# Edits to a minibinder against a Chlorobiales thioesterase superfamily protein

The target was a thioesterase superfamily protein from Chlorobiales.

Target sequence: MRANIEHSKQMEQKVFSHTLRVKYADTDKMQFVYYGRYFEYFEAARNEMLREIGFEYKLLETLGVMLPVVAAHADYFSPAYYDDLLLIESRIQKLENVRLSISYELFEKGARKKLVQGYTTHAFINQNGRPTRPPKELLQKLESAR

Starting minibinder sequence: GEPVRIRFKITFPPDDPDPNRFFEFPGLPFPPFPDKPTIVELEITDNGKTYKKKFELPPGVTPKPIKIKVDGDKASASLEKEAQ

A model of the two together, with the target as the first chain:
């Protein structure tokens, strides 16, 4: 019997939702969304998540904290098309030392068909580009939102 | 010091109908790393085959945006010089 220590918290992770409509500019002539655009969709969802917990990027900037991406991953299952309504669900996956990892699931909203999944990993960096501990309030909010 | 590493892992769907596997990774809101090079690591899985590529950005340079073009048989990345 395997020990599921990582499942010590069987409660549902908090899910942050963001809805957007695919624009014509997001697509090629076959009306498929360009693969790189999905990372922009993840970014929009992440910005909204941070806003909902009270730490949008503008506030982080005034606190001298930056949150650059240091890893990104996408698994593409099915394309999105021009004018699709998309639902992106974001979850805070890891918060360790000076790293924050966020996972994303992206659905076509009507049928709730999963189109893409992925994650981004971010580093907390001061204005000199060096690792820094996040502000205590941000850390508490992120922990509460896991 | 050690270089900063940025990793991208991409898995394309089987029998991908899109013949263009090009994408631009949008610019990251972070400053250049003034005293460290950056190693960009790409791992691409397409139709069960995995391709890996590394390239190095000089110290103090982090282009915006980072452009990545993905071809099923190879991956490439290009840098745009930041406007002065």
């Amino acid at each position: 019997m395997r020990a599921n220590i990582e499942h010590s918290k069987q409660m549902e992770q908090k899910v942050f939702s963001h809805t957007l409509r695919v624009k014509y500019a997001d697509t090629d002539k076959m009306q498929f969304v360009y693969y790189g655009r999905y990372f922009e969709y993840f970014e929009a969802a992440r910005n909204e998540m941070l806003r909902e917990i009270g730490f949008e990027y503008k506030l982080l900037e005034t606190l001298g904290v930056m949150l650059p991406v240091v890893a990104a991953h996408a698994d593409y299952f099915s394309p999105a098309y021009y004018d699709d309504l998309l639902l992106i669900e974001s979850r805070i996956q890891k918060l360790e030392n000076v790293r924050l990892s966020i996972s994303y699931e992206l659905f076509e909203k009507g049928a709730r068909k999963k189109l893409v999944q992925g994650y981004t990993t971010h580093a907390f960096i001061n204005q000199n580009g060096r690792p820094t501990r996040p502000p205590k309030e941000l850390l508490q909010k992120l922990e509460s939102a896991r | 010091g050690e270089p900063v590493r940025i990793r991208f892992k991409i898995t394309f769907p089987p029998d991908d109908p899109d013949p263009n596997r090009f994408f631009e990774f949008p610019g990251l809101p972070f400053p250049p790393f003034p005293d460290k090079p950056t190693i960009v690591e790409l791992e691409i899985t397409d139709n069960g085959k995995t391709y890996k590529k590394k390239f190095e950005l000089p110290p103090g340079v982090t282009p915006k945006p980072i452009k990545i073009k993905v071809d099923g048989d190879k991956a490439s990345a290009s840098l745009e010089k930041e406007a002065q």

All structures were predicted, and each outcome came from comparing modelled interfaces rather than from measurement.

## Step 1: K9R and F23W

Computed binding was essentially unchanged by K9R and F23W. The binder's Arg9 kept the backbone hydrogen bonds to target Ala72 and Ala74 and added one involving His73. Binder Trp23 still covered target Tyr35, Gly36 and Phe39 and also hydrogen-bonded to Tyr76. The extra bonds brought no net benefit, and the starting design was retained.

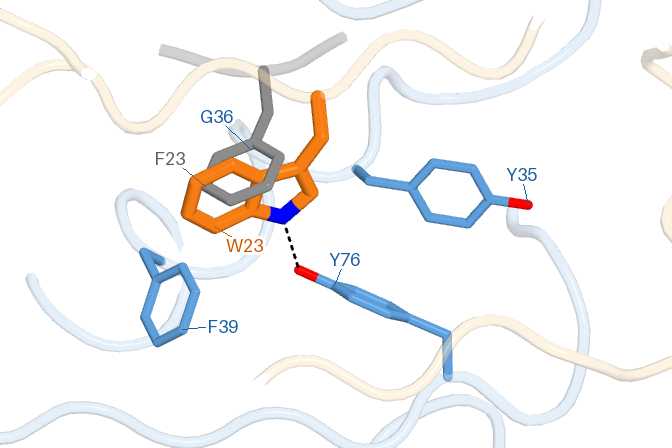
F23W beside target Tyr35, Gly36, Phe39 and Tyr76, with the old side chain gray, the new one orange and target residues blue. These views use one predicted model apiece and draw its polar contacts as dashes; only those that persist from model to model count as bonds in the text.

## Step 2: E24Q and D35Q

E24Q and D35Q were expected to reduce affinity greatly and were dropped. The variant could not be placed reliably on the target. Binder Glu24 had only grazed target Gly36, and binder Asp35 had no stable contact, so the contacts did not explain the cost of removing these two charges.

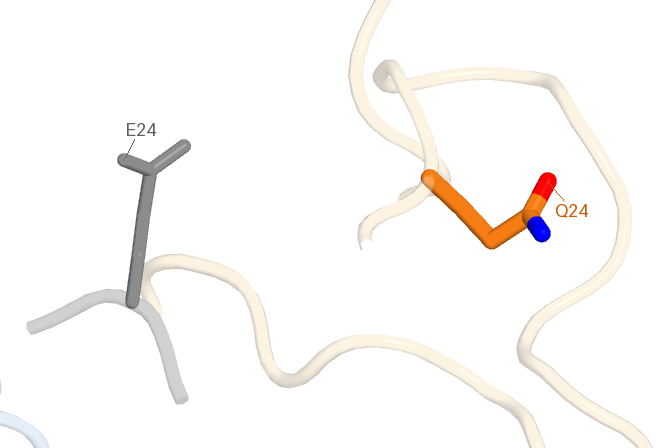
E24Q, with the variant overlaid on the earlier design's pose.

## Step 3: I6L, K9M, P26Q and P65G

With I6L, K9M, P26Q and P65G, computed binding went up sharply, making this the best design so far. Binder Met9 kept its backbone bonds and lay against target Tyr119 as well as His73. An uncharged, flexible chain may suit these rings better than lysine, although no edit was tested alone. In the binder, Leu6 stayed on target Val70, Gln26 lost proline's contact with target Glu40, and Gly65 had no steady partner.

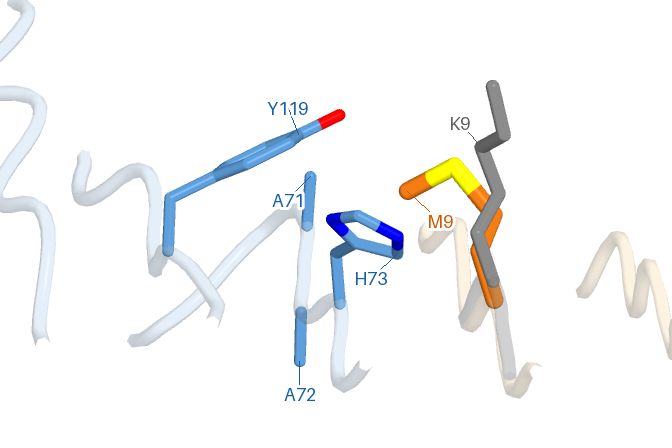
K9M with target Ala71, Ala72, His73 and Tyr119.

## Step 4: F12D and P29K

F12D and P29K sent computed binding far down and were discarded. Binder Phe12 had rested on target Tyr35, whereas Asp12 merely brushed target Tyr76. The binder shifted, and its Pro13 left target Tyr76 and Phe77. Binder Lys29 gained a salt bridge to target Glu43 and a backbone bond to Val69, apparently too little to offset the lost ring packing.

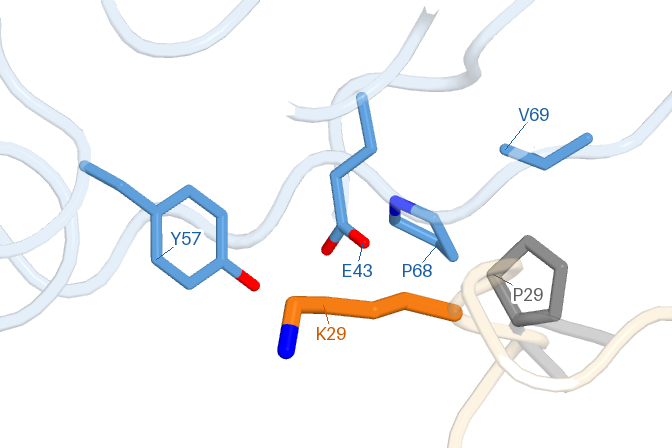
P29K with target Glu43, Tyr57, Pro68 and Val69.

## Step 5: T11V and F23Y

The pair T11V and F23Y was expected to reduce affinity and was not kept. Lacking threonine's hydroxyl, binder Val11 lost the hydrogen bond to target Asp75, though its backbone pairing held. Binder Tyr23 touched target Tyr76 but no longer Phe39. Either loss could have been responsible.

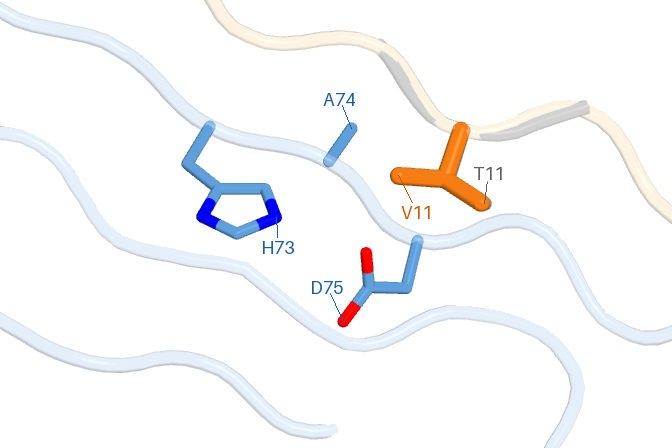
T11V with target His73, Ala74 and Asp75.

## Step 6: L6M and F22Y

After L6M and F22Y, computed binding stayed about level, and neither was adopted. Binder Met6 sat on target Val70 as leucine had, and binder Tyr22 remained at the fringe of target Tyr35. Both sites appeared to tolerate a similar side chain.

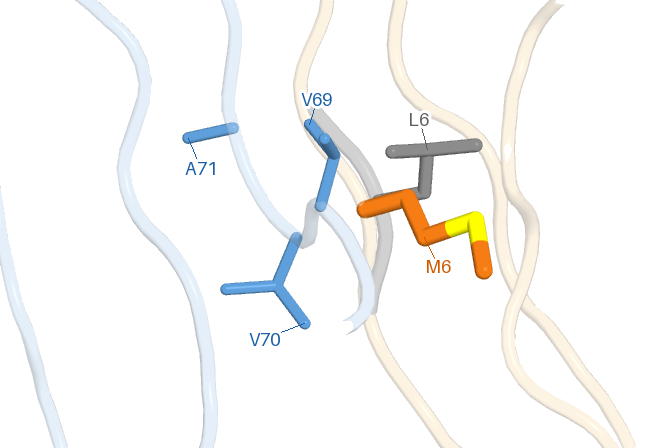
L6M with target Val69, Val70 and Ala71.

## Step 7: P29N and I44V

P29N and I44V were expected to enhance affinity, and both joined the best design so far. Binder Asn29 gave up proline's contact with target Val69, while binder position 44 had no steady contact before or after. The contacts offered no explanation; an effect on the binder's own conformation was possible.

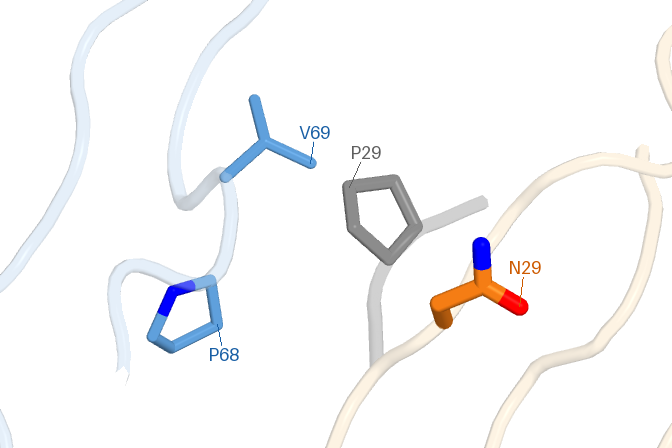
P29N with target Pro68 and Val69.

## Step 8: F8Y, M9V, I10R and F22I

Combining F8Y, M9V, I10R and F22I drove computed binding steeply down, and the set was rejected. The binder's first strand slid by two residues: its Val9 paired with target Ala74 and Tyr76 instead of Ala72 and Ala74. Binder Tyr8 and Arg10 now met target Tyr35, which binder Ile22 did not reach. A charge may have been unwelcome where binder Ile10 had lain against target Phe39 and Tyr76.

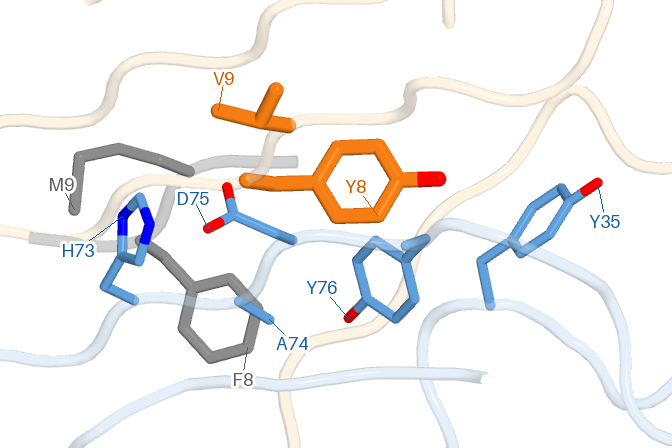
M9V and F8Y with target Tyr35, His73, Ala74, Asp75 and Tyr76, the old binder overlaid on the new pose.

## Step 9: L6M and F12K

For L6M with F12K, a large reduction in affinity was expected, so neither was kept. Binder Met6 still touched target Val70, but binder Lys12 lost the packing on target Tyr35, and binder Ile10 left target Phe39. Since L6M had been tolerated in step 6, losing the Phe12 ring was the likelier cause.

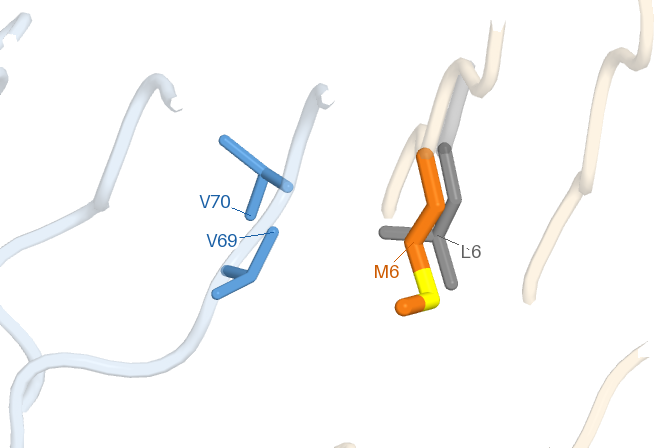
L6M with target Val69 and Val70.

## Step 10: F8P and F23D

F8P and F23D brought computed binding down severely and were abandoned. No dependable binding arrangement emerged. Binder Phe8 had touched target Ala72 from within the pairing strand, which proline, lacking an amide hydrogen, could disrupt. Binder Asp23 put a charge where a ring had covered target Tyr35, Gly36 and Phe39.

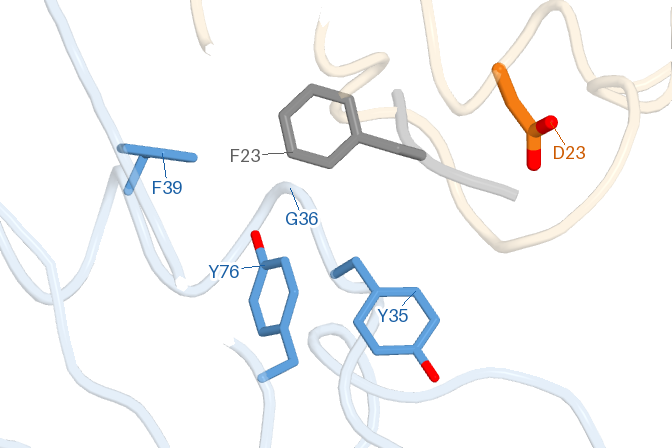
F23D overlaid on the earlier pose, with target Tyr35, Gly36, Phe39 and Tyr76.

## Step 11: T11E, P13W, D18L and F30Y

Together, T11E, P13W, D18L and F30Y were expected to reduce affinity greatly, and none was retained. The pose was too uncertain to assign contacts. Binder Glu11 may have repelled target Asp75, and binder Trp13 may have been too bulky for proline's place against target Tyr35, Tyr76 and Phe77.

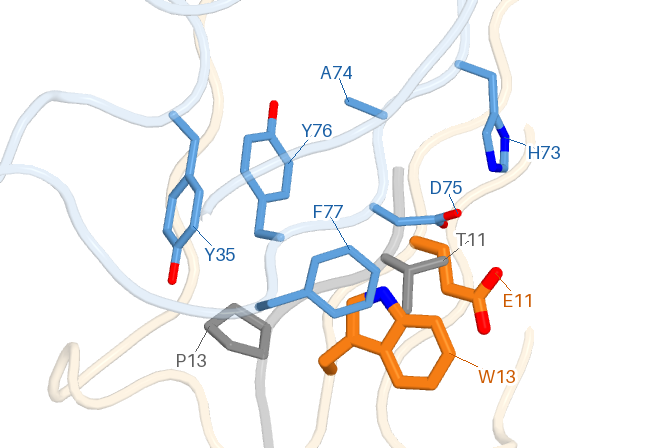
P13W and T11E with target Tyr35, His73, Ala74, Asp75, Tyr76 and Phe77.

## Step 12: T11G, F22L, F23M and F30Y

With T11G, F22L, F23M and F30Y, computed binding went far down, leaving the best design so far in place. Binder Gly11 kept its backbone bonds but lost both packing and hydrogen bonding to target Asp75; glycine may also have loosened the strand. The binder's Leu22 and Met23 preserved the earlier contacts, and a new hydrogen bond from its Tyr30 to the backbone of target Val69 did not rescue the set.

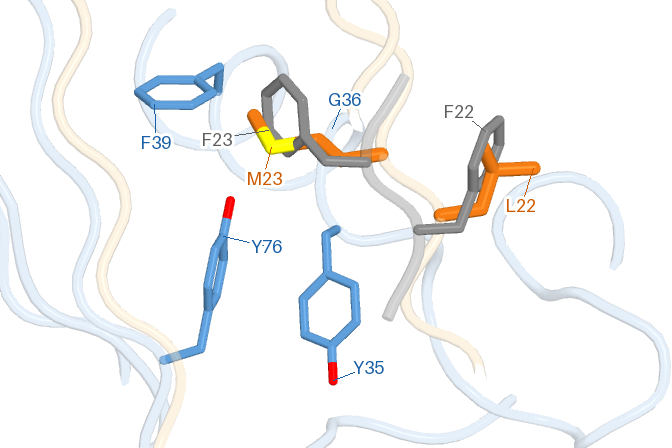
F23M and F22L with target Tyr35, Gly36, Phe39 and Tyr76.

## Step 13: P19L and D71E

When P19L and D71E were introduced, computed binding went up, and both were carried forward. Binder Pro19 had made no stable contact, but Leu19 reached target Phe32 and Pro79, and binder Asn20 gained a backbone hydrogen bond to target Tyr35. Binder Glu71 had no steady partner, so the added nonpolar packing was the more plausible cause, though it was not isolated.

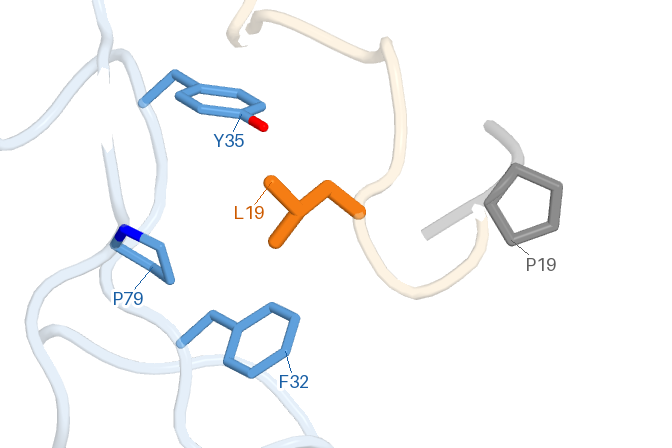
P19L with target Phe32, Tyr35 and Pro79, the old binder overlaid on the new pose.

## Step 14: T11V and P14V

T11V and P14V were expected to reduce affinity and were set aside. Binder Val11 again lost the hydrogen bond to target Asp75, and binder Val14 lost proline's faint contact with target Phe77. Together with step 5, this suggested that the threonine hydroxyl mattered.

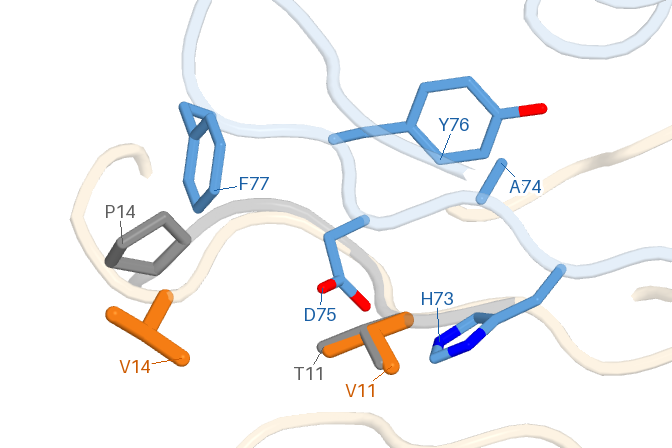
T11V and P14V with target His73, Ala74, Asp75, Tyr76 and Phe77.

## Step 15: R7K and M9K

Under R7K and M9K, computed binding went down, and both were discarded. Backbone pairing survived, but binder Lys7 lacked arginine's packing on target Ala71. Binder Lys9 still touched target His73 and added a backbone hydrogen bond there. The result fitted a preference for methionine, as in step 3, although R7K could also have contributed.

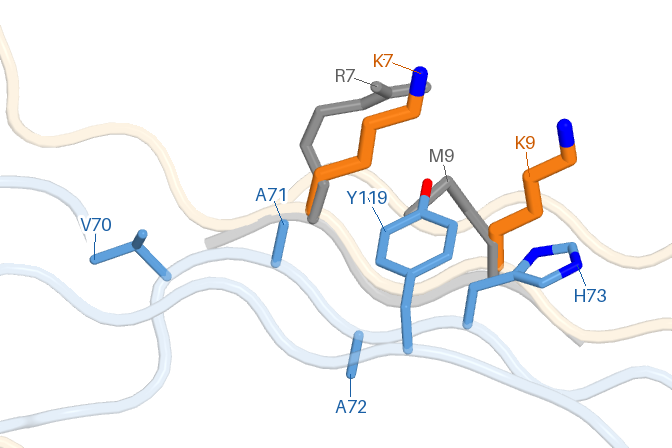
M9K and R7K with target Val70, Ala71, Ala72, His73 and Tyr119.

## Step 16: E24N and F25M

The edits E24N and F25M were expected to reduce affinity and were not adopted. Binder Phe25 had covered target Gly36 and Phe39, whereas Met25 held no lasting contact, suggesting that a flat ring suited this helix surface. Binder Asn24 skimmed target Gly36 as before, and binder Asn20 lost its bond to target Tyr35.

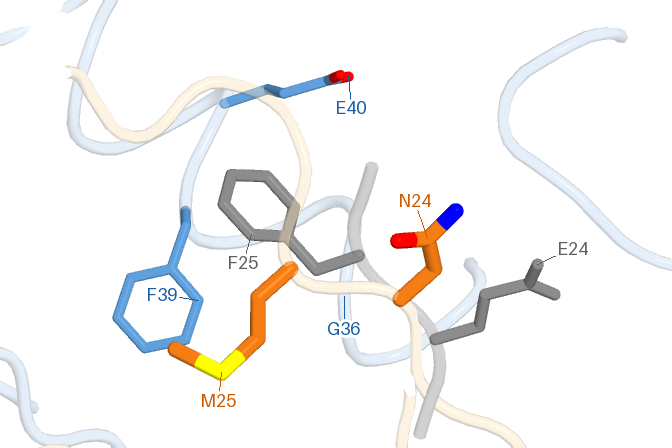
F25M and E24N with target Gly36, Phe39 and Glu40.

## Step 17: F8Q, I10W, D18F and L19F

F8Q, I10W, D18F and L19F took computed binding sharply down and were rejected. The binder's placement became uncertain. Its Phe8 and Ile10 had both leaned on target Phe39, where glutamine may have been too polar and tryptophan too large. The two loop edits could not be judged separately.

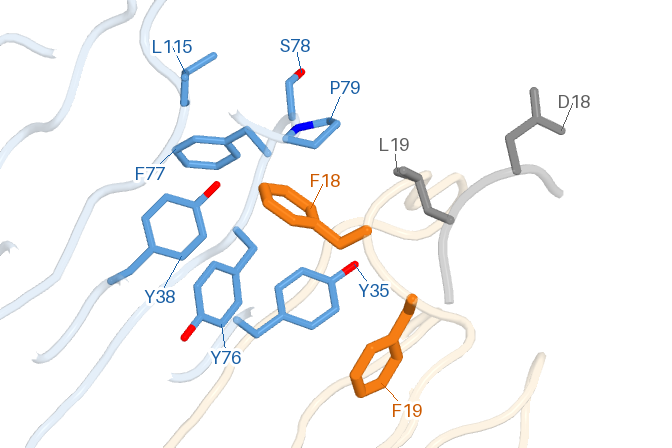
D18F and L19F overlaid on the earlier pose, with target Tyr35, Tyr38, Tyr76, Phe77, Ser78, Pro79 and Leu115.

## Step 18: F12A and F30Y

Pairing F12A with F30Y was expected to reduce affinity greatly, so both were dropped. Binder Ala12 no longer reached target Tyr35, and binder Phe8 left target Phe39. Binder Tyr30 settled on target Pro68 and Val69, bonding to the latter's backbone. The loss echoed the other Phe12 replacements, but F30Y had also appeared only in much poorer variants.

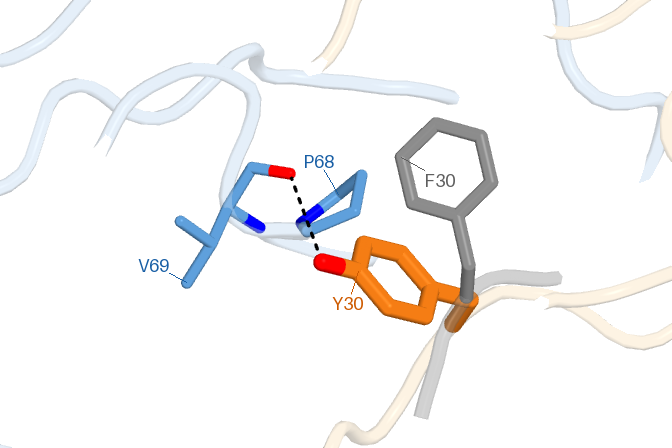
F30Y with target Pro68 and Val69.

## Step 19: R5L, T11F, L19F and F23R

After R5L, T11F, L19F and F23R, computed binding went far down, and none was kept. No reliable complex was predicted. Binder Phe11 could not supply threonine's hydrogen bond to target Asp75, and binder Arg23 brought a charge to the patch of target Tyr35, Gly36, Phe39 and Tyr76. Both were plausible causes, without excluding the other edits.

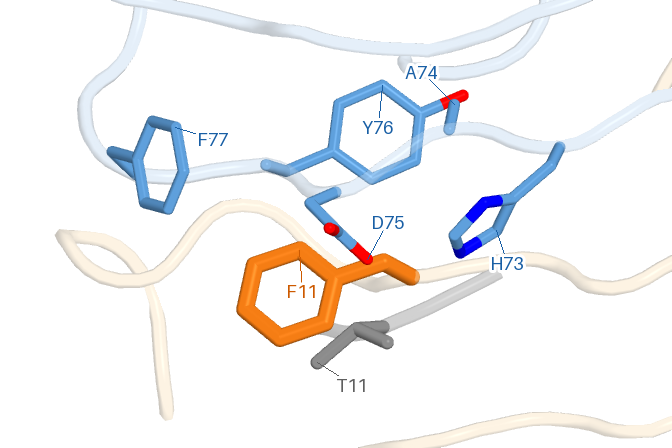
T11F overlaid on the earlier pose, with target His73, Ala74, Asp75, Tyr76 and Phe77.

## The design with I6L, K9M, P19L, P26Q, P29N, I44V, P65G and D71E

The best design overall combined the edits of steps 3, 7 and 13. Its computed binding was far above that of the start, and its interface was confidently predicted.

Final sequence: GEPVRLRFMITFPPDDPDLNRFFEFQGLNFPPFPDKPTIVELEVTDNGKTYKKKFELPPGVTPKGIKIKVEGDKASASLEKEAQ

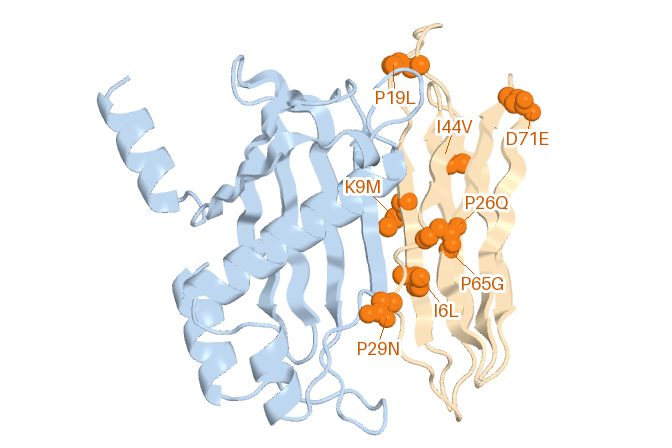
The final complex, with the target pale blue, the binder pale orange and side chains that differ from the start as orange spheres.

## What the predictions favored

The predictions favored a binder strand whose residues 7, 9 and 11 paired with the backbone of target Val70, Ala72, Ala74 and Tyr76. The preferred binder side chains were Arg7 against target Ala71, Met9 against target His73, and Thr11 with its hydroxyl bonded to target Asp75.

Beside that strand, they favored nonpolar cover for the target's aromatic residues. The binder's Phe8, Ile10, Phe23 and Phe25 gathered around target Phe39, its Phe12 and Pro13 lay on target Tyr35, and its Leu19 extended the interface to target Phe32 and Pro79. Methionine at binder position 6 and tryptophan at 23 appeared tolerable.

Because edits always came in groups, these preferences were inferences. The predictions argued against small or charged residues at binder position 12, charges at 10 or 23, loss of the Thr11 hydroxyl or Phe25 ring, and proline or glycine in the pairing strand. New hydrogen bonds or a salt bridge elsewhere did not compensate in variants that had lost the binder's Phe12.